# Reading an antibody interface with plastocyanin

The target is plastocyanin: MERRAYLRTVVGASAVGLAGCLGGLAESGDYDVGMTSNAFDPPEITVSAGDTVVWRNTSSHAHSVTAYEDAIPDGADYFASGGFDDEPSARDGWTNATDGSLYQGDTYSHTFEVAGQYRYFCIPHERGGMIGTVVVE

The starting binder is an antibody Fv with heavy and light chains: VH: EVQLVQSGAEVKKPGESLKISCKGSGYDFTRYHIGWVRQMPGKGLEWMGIIKPKDGATRYSPSFQGQVTISADKSITTAYLQWSSLKASDTAMYYCARIEAVPSFFYWGQGTLVTVSS VL: DIVMTQTPLSSPVTLGQPASISCRSSQSLDLGTDYTFLSWLQQRPGQPPRLLIYDASNRASGVPDRFSGSGAGTDFTLKISRVEAEDVGVYYCMQAVALPWTFGGGTKVEIK

Folding the sequences together gives this model.
């Protein structure tokens, strides 16, 4: 049994980050993309269809993971921290709410089913160039 | 109308436990984070920590980590601040505030005065 | 931690005259983003704090236009163009760039 009993490799993978907080996983092994003070690290990651990507805020700054709706493959699910269904609602969530904010040590995850390129950003740091790419093969 | 209504003033002795409340109304409680702020008598404001009511996740200021517990019950739209053993130095006004976009504190509770004396 | 330094500590002002409050942060608060993570709060005697200014210069809803915020980077100013009796209280700046979020030490505005 290669996987922790409470981690899911498919739908609902947000629990992966929480399991990592229990110290059963190495800090660097608990996530795929870090969020530094002003950047996604690495800024581009390549995964296979069906893989789950885990982001962790490795900085003391608040961040978001927010997909550009017009820069994801046709038929792909929209993704954003906070669980929003489209980009306008994700931006509104940041502007008029705090749902979607990731504080230091918080994680967000998404399972990518559709091959293609997915561009995403951090809402408060967008103009500063905090943009990333997931390539799904 | 968005409101945060806190529980009433408390007079306690050192070593006693206490749980104070902050009830939100007029908005979707799970869409906003709640922060707690301490103001000691005659002093300024200190951020204590935050909670995400949606899943109960918390973050504490290092000065308050291990000193208090922040929690929420989203079914009754209420956040809590709790001590297991009060000290005289816990005498202060405690505010809850809703955290807004571009994190700022637009909506504040009225405050809960906690007095701890022998 | 980001240190927020306010001056002056006390600002006695004649009714109808301006007041100016300075806030300096130990680190930049705008980070080249859409937002400057600085707020100004007012606390009248016996009341909870009230948001006056967010994003360094935007007045919160219901705040009179005699209040204005300015500044960028590490240096910020709150101005009251004509102080009224109801403006008596303590004013705080606050940064929300990084945890822990921190406040300035406060500036007491009073009528002399």
């Amino acid at each position: 049994m290669e996987r922790r009993a409470y981690l899911r490799t498919v739908v609902g993978a947000s629990a992966v980050g929480l399991a990592g907080c229990l110290g059963g996983l190495a800090e660097s092994g608990d996530y795929d993309v870090g969020m530094t003070s002003n950047a996604f690290d690495p800024p581009e990651i390549t995964v296979s269809a069906g893989d789950t990507v885990v982001w962790r805020n490795t900085s003391s700054h608040a961040h978001s993971v927010t997909a550009y709706e017009d820069a994801i493959p046709d038929g792909a699910d929209y993704f954003a921290s906070g669980g929003f269904d489209d980009e306008p609602s994700a931006r509104d969530g940041w502007t008029n709410a705090t749902d979607g904010s990731l504080y230091q040590g918080d994680t967000y995850s998404h399972t990518f089913e559709v091959a293609g390129q997915y561009r995403y950003f951090c809402i408060p740091h967008e103009r500063g160039g905090m943009i990333g790419t997931v390539v799904v093969e | 109308e968005v409101q945060l209504v806190q529980s009433g003033a408390e007079v306690k002795k050192p070593g006693e436990s206490l749980k104070i409340s902050c009830k939100g109304s007029g908005y979707d409680f799970t869409r906003y984070h709640i922060g707690w702020v301490r103001q000691m008598p005659g002093k300024g404001l200190e951020w204590m920590g935050i909670i995400k009511p949606k899943d109960g996740a918390t973050r504490y200021s290092p000065s308050f980590q291990g000193q208090v517990t922040i929690s929420a019950d989203k079914s009754i739209t209420t956040a809590y601040l709790q001590w297991s053993s009060l000290k005289a130095s816990d005498t202060a006004m405690y505010y809850c505030a809703r955290i807004e976009a571009v994190p700022s504190f637009f909506y504040w509770g009225q405050g809960t005065l906690v007095t701890v004396s022998s | 931690d980001i240190v927020m330094t306010q001056t002056p500590l006390s600002s006695p002002v004649t009714l109808g005259q301006p007041a100016s409050i300075s806030c300096r942060s130990s680190q930049s608060l705008d980070l080249g983003t859409d937002y400057t993570f600085l707020s100004w709060l007012q606390q009248r005697p016996g009341q909870p704090p009230r948001l006056l200014i967010y994003d360094a210069s935007n007045r919160a809803s219901g705040v009179p236009d005699r209040f204005s915020g300015s500044g960028a980077g590490t240096d910020f100013t709150l101005k009251i163009s004509r102080v009224e009796a109801e403006d008596v209280g303590v004013y705080y700046c606050m940064q929300a760039v990084a945890l822990p979020w921190t406040f300035g030490g406060g500036t007491k505005v009073e009528i002399k």

The site includes the target loop Ser60 to Ala62, the stretch from Gly93 to Asp106, and a patch from Ile123 to Gly128. It offers aromatic rings, charged side chains and exposed backbone. Numbering is sequential along each chain and follows no antibody scheme.

All structures and outcomes here are computed, with nothing measured in a laboratory. Each variant is made from, and compared with, the best design so far, called the current lead.

## Heavy Glu100Asp

Heavy Glu100, in CDR-H3, only grazes target Ala97 and Thr98. Would you classify Glu100Asp as affinity-enhancing, affinity-reducing or neutral?

Result: Strongly affinity-enhancing in the prediction, so this variant becomes the current lead. Asp100 also makes little contact, but backbone hydrogen bonds form from heavy Ala101 to target Asn96 and from light Asp34 to target Pro124. Heavy Ala101 leaves target Thr95. The shorter side chain probably helps indirectly, by letting the loop settle differently.

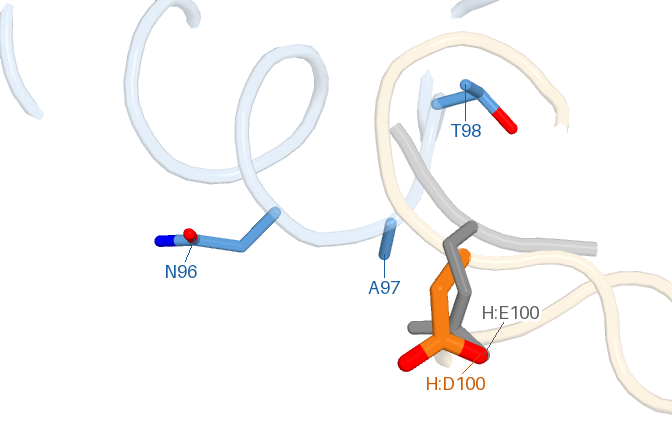
Heavy Glu100Asp beside target Asn96, Ala97 and Thr98, with the old side chain gray, the new one orange and target residues blue. The close-ups each come from a single predicted structure, whose polar contacts are dashed; the text counts only contacts that most of the models share.

## Heavy Arg31Lys

Heavy Arg31, in CDR-H1, forms a salt bridge with target Asp92. With lysine here, would the binder hold the target more firmly?

Result: No, it is predicted to hold about as firmly, and the current lead stays. Lysine loses the bridge and merely brushes target Ala97 and Asp99, suggesting that this charge pair contributes little.

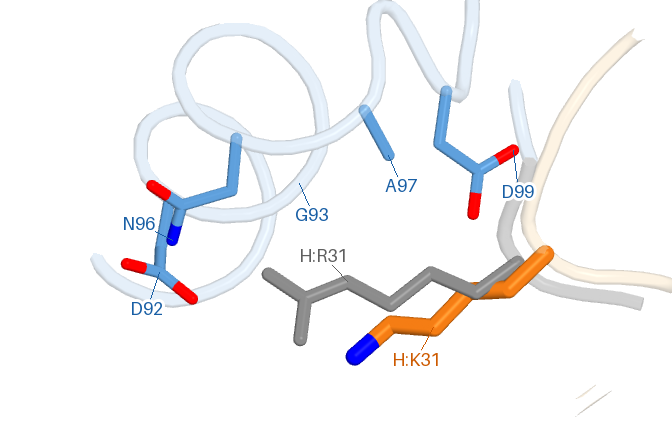
Heavy Arg31Lys with target Asp92, Ala97 and Asp99.

## Heavy His33Gln

Heavy His33, in CDR-H1, rests against target Tyr103 and hydrogen-bonds to it. Is the effect of His33Gln on affinity positive, negative or null?

Result: About null, as computed, so histidine stays. Glutamine preserves both interactions and adds a hydrogen bond to the backbone of target Thr98, while other contacts come and go. Its amide appears to be an adequate substitute for the polar ring.

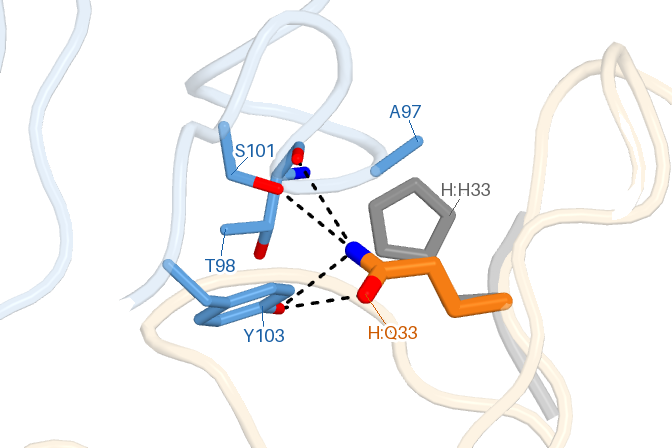
Heavy His33Gln with target Thr98 and Tyr103.

## Light Leu99Tyr

Light Leu99, in CDR-L3, lies against target Tyr103 and shares a backbone hydrogen bond with target Ser60. Can you tell whether Leu99Tyr improves or worsens binding?

Result: It greatly worsens predicted binding and is dropped. The backbone bond survives, but contact with target Tyr103 goes, as do the heavy Ala101 bond to target Asn96 and the light Tyr35 contact with target Trp94. The bulky ring may displace neighboring loops.

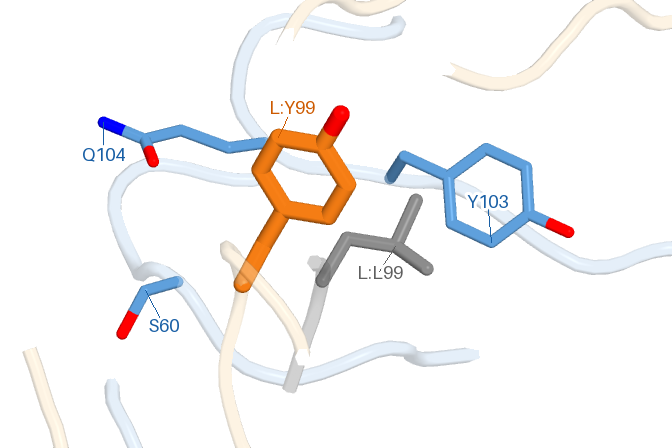
Light Leu99Tyr with target Ser60, Tyr103 and Gln104.

## Heavy Lys52Trp

Heavy Lys52, in CDR-H2, forms a salt bridge with target Asp106, hydrogen-bonds to the target Ser101 backbone and touches target Tyr103. Is Lys52Trp affinity-enhancing, affinity-reducing or neutral?

Result: Sharply affinity-reducing in the prediction, so lysine stays. The variant cannot be placed reliably on the target, leaving its contacts unknown. A large, uncharged ring plausibly fits badly where a flexible, positive side chain meets polar partners.

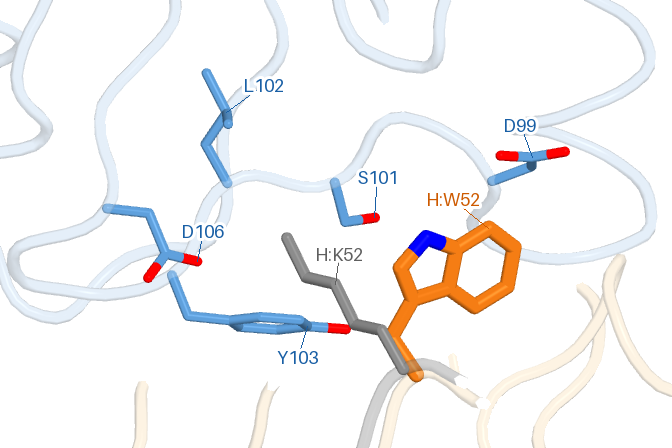
Heavy Lys52Trp with target Ser101, Tyr103 and Asp106.

## Heavy Ala101Leu

Heavy Ala101, in CDR-H3, sits against target Asn96, their backbones hydrogen-bonded. Would leucine give a firmer hold?

Result: No, the modelled hold is less firm, and alanine stays. Leucine still touches target Asn96 but loses the hydrogen bond, perhaps because its bulk keeps the backbones apart.

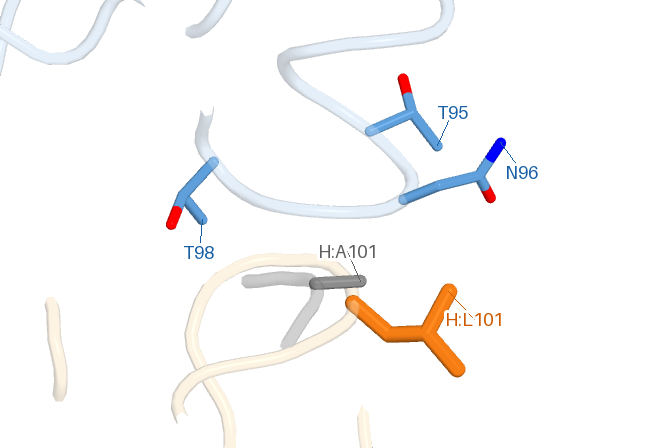
Heavy Ala101Leu with target Thr95, Asn96 and Thr98.

## Light Tyr35Leu

Light Tyr35, in CDR-L1, presses against target Trp94 and Pro124. Is the effect of Tyr35Leu on affinity positive, negative or null?

Result: The computed effect is strongly negative, so tyrosine stays. Leucine finds no stable contact, and the heavy Ala101 bond to target Asn96 disappears. Reaching both target rings probably takes a longer, flatter side chain.

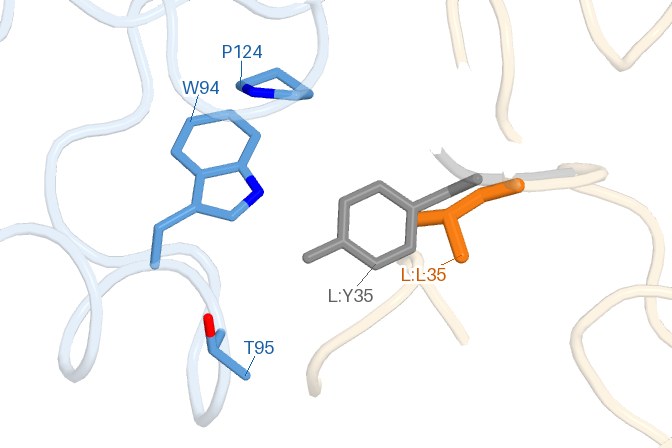
Light Tyr35Leu with target Trp94 and Pro124.

## Heavy Ala101Asn

Heavy Ala101, the backbone partner of target Asn96, now receives a polar replacement. Does Ala101Asn improve or worsen binding?

Result: It worsens predicted binding and is set aside. Asparagine touches target Trp94 and Thr98 and hydrogen-bonds to target Ser101, but gives up target Asn96. Heavy Lys54 also loses its links to target Gly82 and Asp99. As with leucine, extra size seems to disturb the backbone pairing.

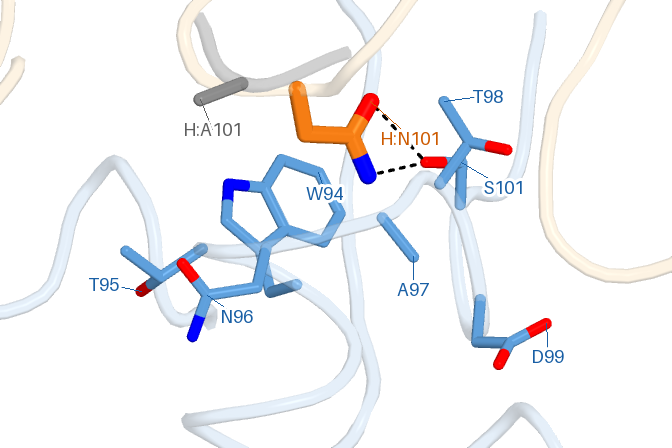
Heavy Ala101Asn with target Trp94, Asn96, Thr98 and Ser101.

## Heavy Arg59Phe

Heavy Arg59, in CDR-H2, lies along target Gln104 and Gly105, hydrogen-bonds to their backbones and forms a salt bridge with target Asp106. Would you class Arg59Phe as affinity-enhancing, affinity-reducing or neutral?

Result: Neutral in the prediction, leaving the current lead unchanged. Phenylalanine rests on target Tyr103 and Asp106, and this packing may offset the lost polar bonds.

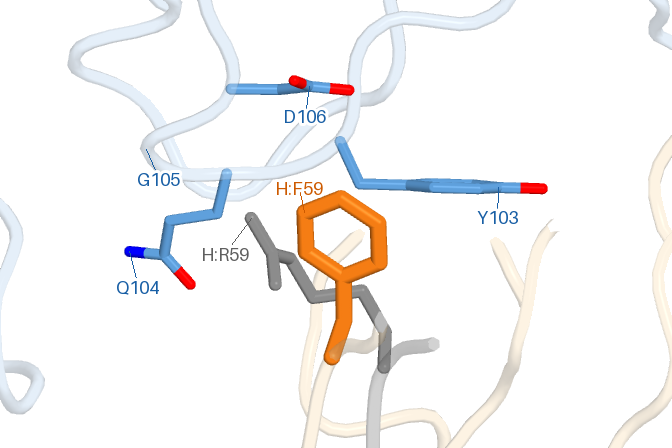
Heavy Arg59Phe with target Tyr103 through Asp106.

## Heavy Ile50Leu

Heavy Ile50, in CDR-H2, touches target Tyr103. With its isomer leucine, would the binder hold on more firmly?

Result: No, it is expected to hold less firmly, so isoleucine stays. Leucine still meets target Tyr103, but contacts around target Thr98 rearrange and heavy Ala101 loses its bond to target Asn96. Moving the side-chain branch may alter how the heavy chain sits.

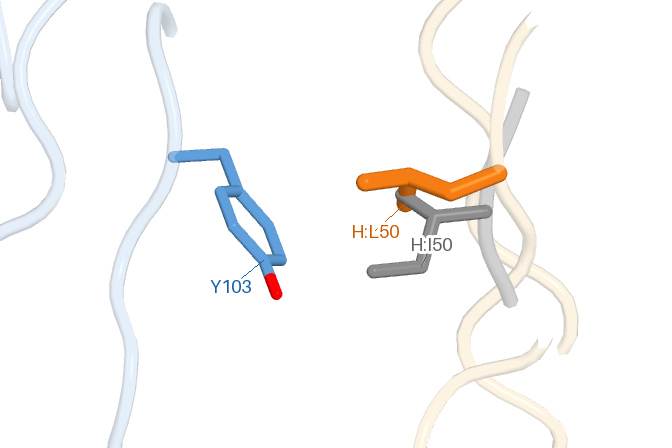
Heavy Ile50Leu with target Tyr103.

## Light Thr33Ser

Light Thr33, in CDR-L1, leans on target His125. Is the effect of Thr33Ser on affinity positive, negative or null?

Result: The predicted effect is about null, and threonine stays. Serine trades that contact for a hydrogen bond to the target Pro124 backbone, while light Gly32 gains a backbone bond with target Gly128. Gains and losses apparently balance.

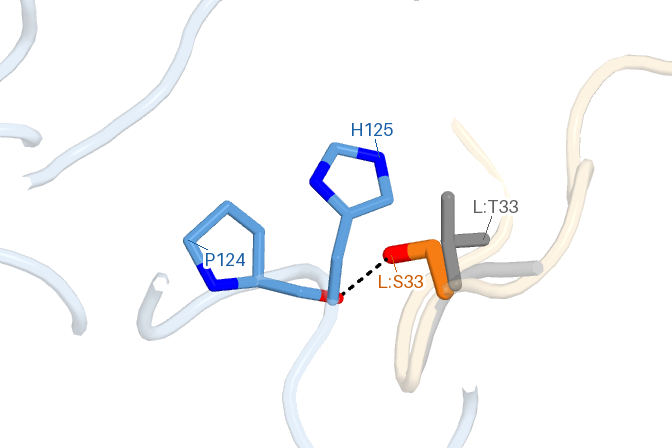
Light Thr33Ser with target Pro124 and His125.

## Heavy Tyr32Phe

Heavy Tyr32, in CDR-H1, rests on target Ala97. Can you tell whether Tyr32Phe, which removes its hydroxyl, improves or worsens binding?

Result: It worsens modelled binding and is not kept. Phenylalanine retains the contact. Heavy Pro103 leaves target Thr98, while heavy His33 reaches that residue and heavy Ala101 reaches target Thr95. The hydroxyl seems to matter, although the contacts do not show why.

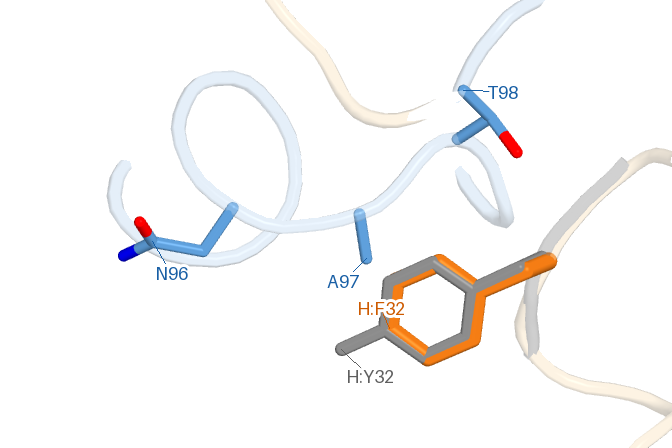
Heavy Tyr32Phe with target Asn96, Ala97 and Thr98, the old binder overlaid on the new pose.

## Heavy Tyr32Met

Here the ring of heavy Tyr32, lying on target Ala97, gives way to a flexible chain. Is Tyr32Met affinity-enhancing, affinity-reducing or neutral?

Result: Strongly affinity-reducing, as computed, so tyrosine remains. Methionine still touches target Ala97 and CDR-H1 gains bonds to target Thr98, but heavy Ala101 loses both its bond and its packing with target Asn96. Ring and hydroxyl together may help position the heavy loops.

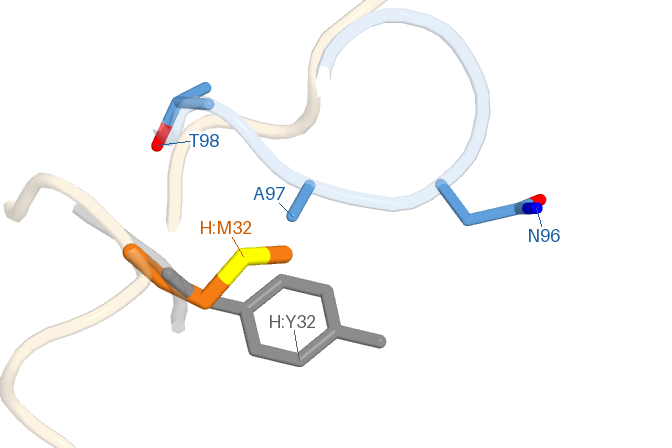
Heavy Tyr32Met with target Asn96, Ala97 and Thr98.

## Light Val97Leu

Light Val97, in CDR-L3, only skims target Ser60, His61 and Ala62. Would leucine make the binder hold more firmly?

Result: Yes, more firmly in the prediction, and the replacement joins heavy Glu100Asp in the current lead. Leucine settles against target His61, and light Asp34 gains packing with target Pro124. The longer hydrophobic side chain probably closes a gap.

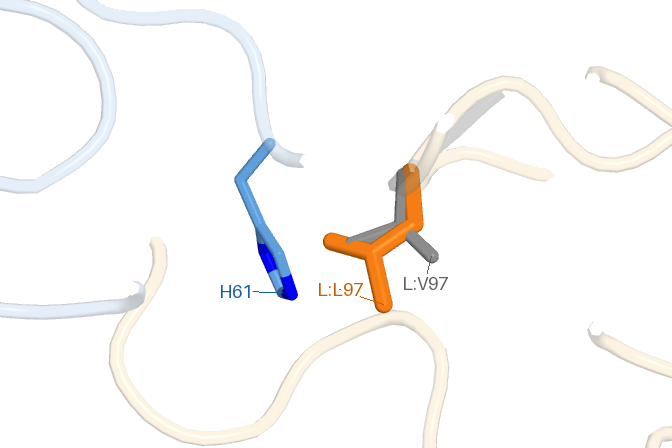
Light Val97Leu with target His61.

## Heavy Pro103Phe

Heavy Pro103, in CDR-H3, contacts target Thr98. Is the effect of Pro103Phe on affinity positive, negative or null?

Result: The predicted effect is positive, and this variant becomes the current lead. Phenylalanine keeps that contact and also reaches target Ala62, Trp94, Ser101 and Tyr103. Heavy Ala101 loses its packing with target Asn96 but retains the backbone bond. The ring likely fills a hollow between the target's aromatic residues.

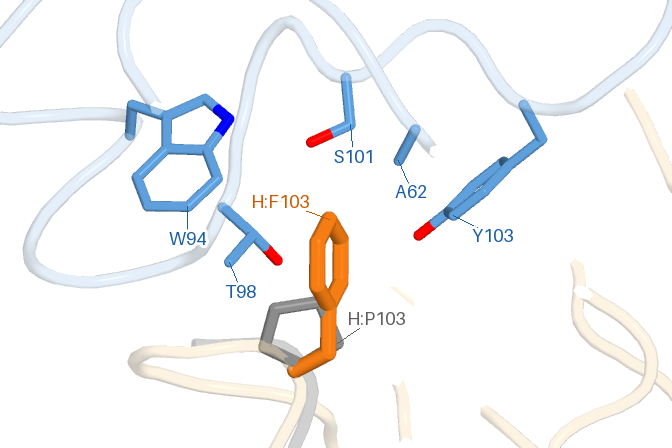
Heavy Pro103Phe with target Ala62, Trp94, Thr98, Ser101 and Tyr103.

## Heavy Glu100Asp/heavy Pro103Phe/light Val97Leu

The best design overall combines these replacements. Its interface is confidently modelled, and it is predicted to bind far better than the start.

Its sequence is: VH: EVQLVQSGAEVKKPGESLKISCKGSGYDFTRYHIGWVRQMPGKGLEWMGIIKPKDGATRYSPSFQGQVTISADKSITTAYLQWSSLKASDTAMYYCARIDAVFSFFYWGQGTLVTVSS VL: DIVMTQTPLSSPVTLGQPASISCRSSQSLDLGTDYTFLSWLQQRPGQPPRLLIYDASNRASGVPDRFSGSGAGTDFTLKISRVEAEDVGVYYCMQALALPWTFGGGTKVEIK

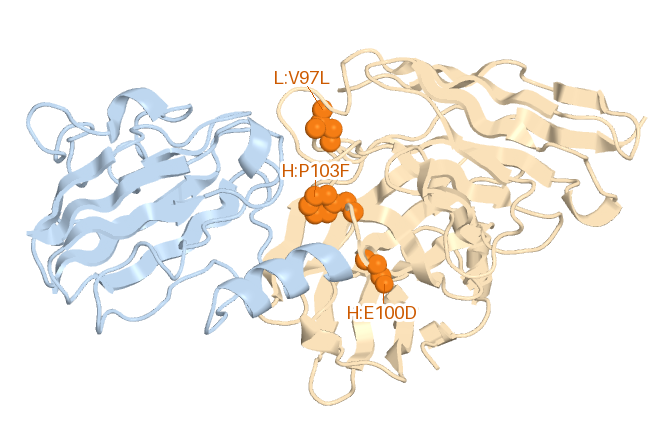
The whole final complex, with the target pale blue, the binder pale orange and the side chains that differ from the start as orange spheres.

## What this target wants from a binder

The predictions favor close packing around target Trp94 and Tyr103. Phenylalanine at heavy 103 reaches both, tyrosine at light 35 spans target Trp94 and Pro124, and heavy Ile50 and light Trp101 meet target Tyr103. Leucine suits light 97, beside target His61, and light 99, beside target Ser60.

They also favor aspartate at heavy 100 and a small alanine at heavy 101, which together appear to support the backbone bond to target Asn96. Every variant seen to lose that bond fares worse. Tyrosine is preferred at heavy 32, and a positive lysine at heavy 52, facing target Asp106. Heavy 31, 33 and 59 and light 33 tolerate the replacements tried.

The predictions argue against bulky rings at heavy 52 or light 99, larger side chains at heavy 101, and giving up tyrosine at heavy 32 or light 35. Even a conservative replacement such as heavy Ile50Leu can keep its own contact and still weaken predicted binding.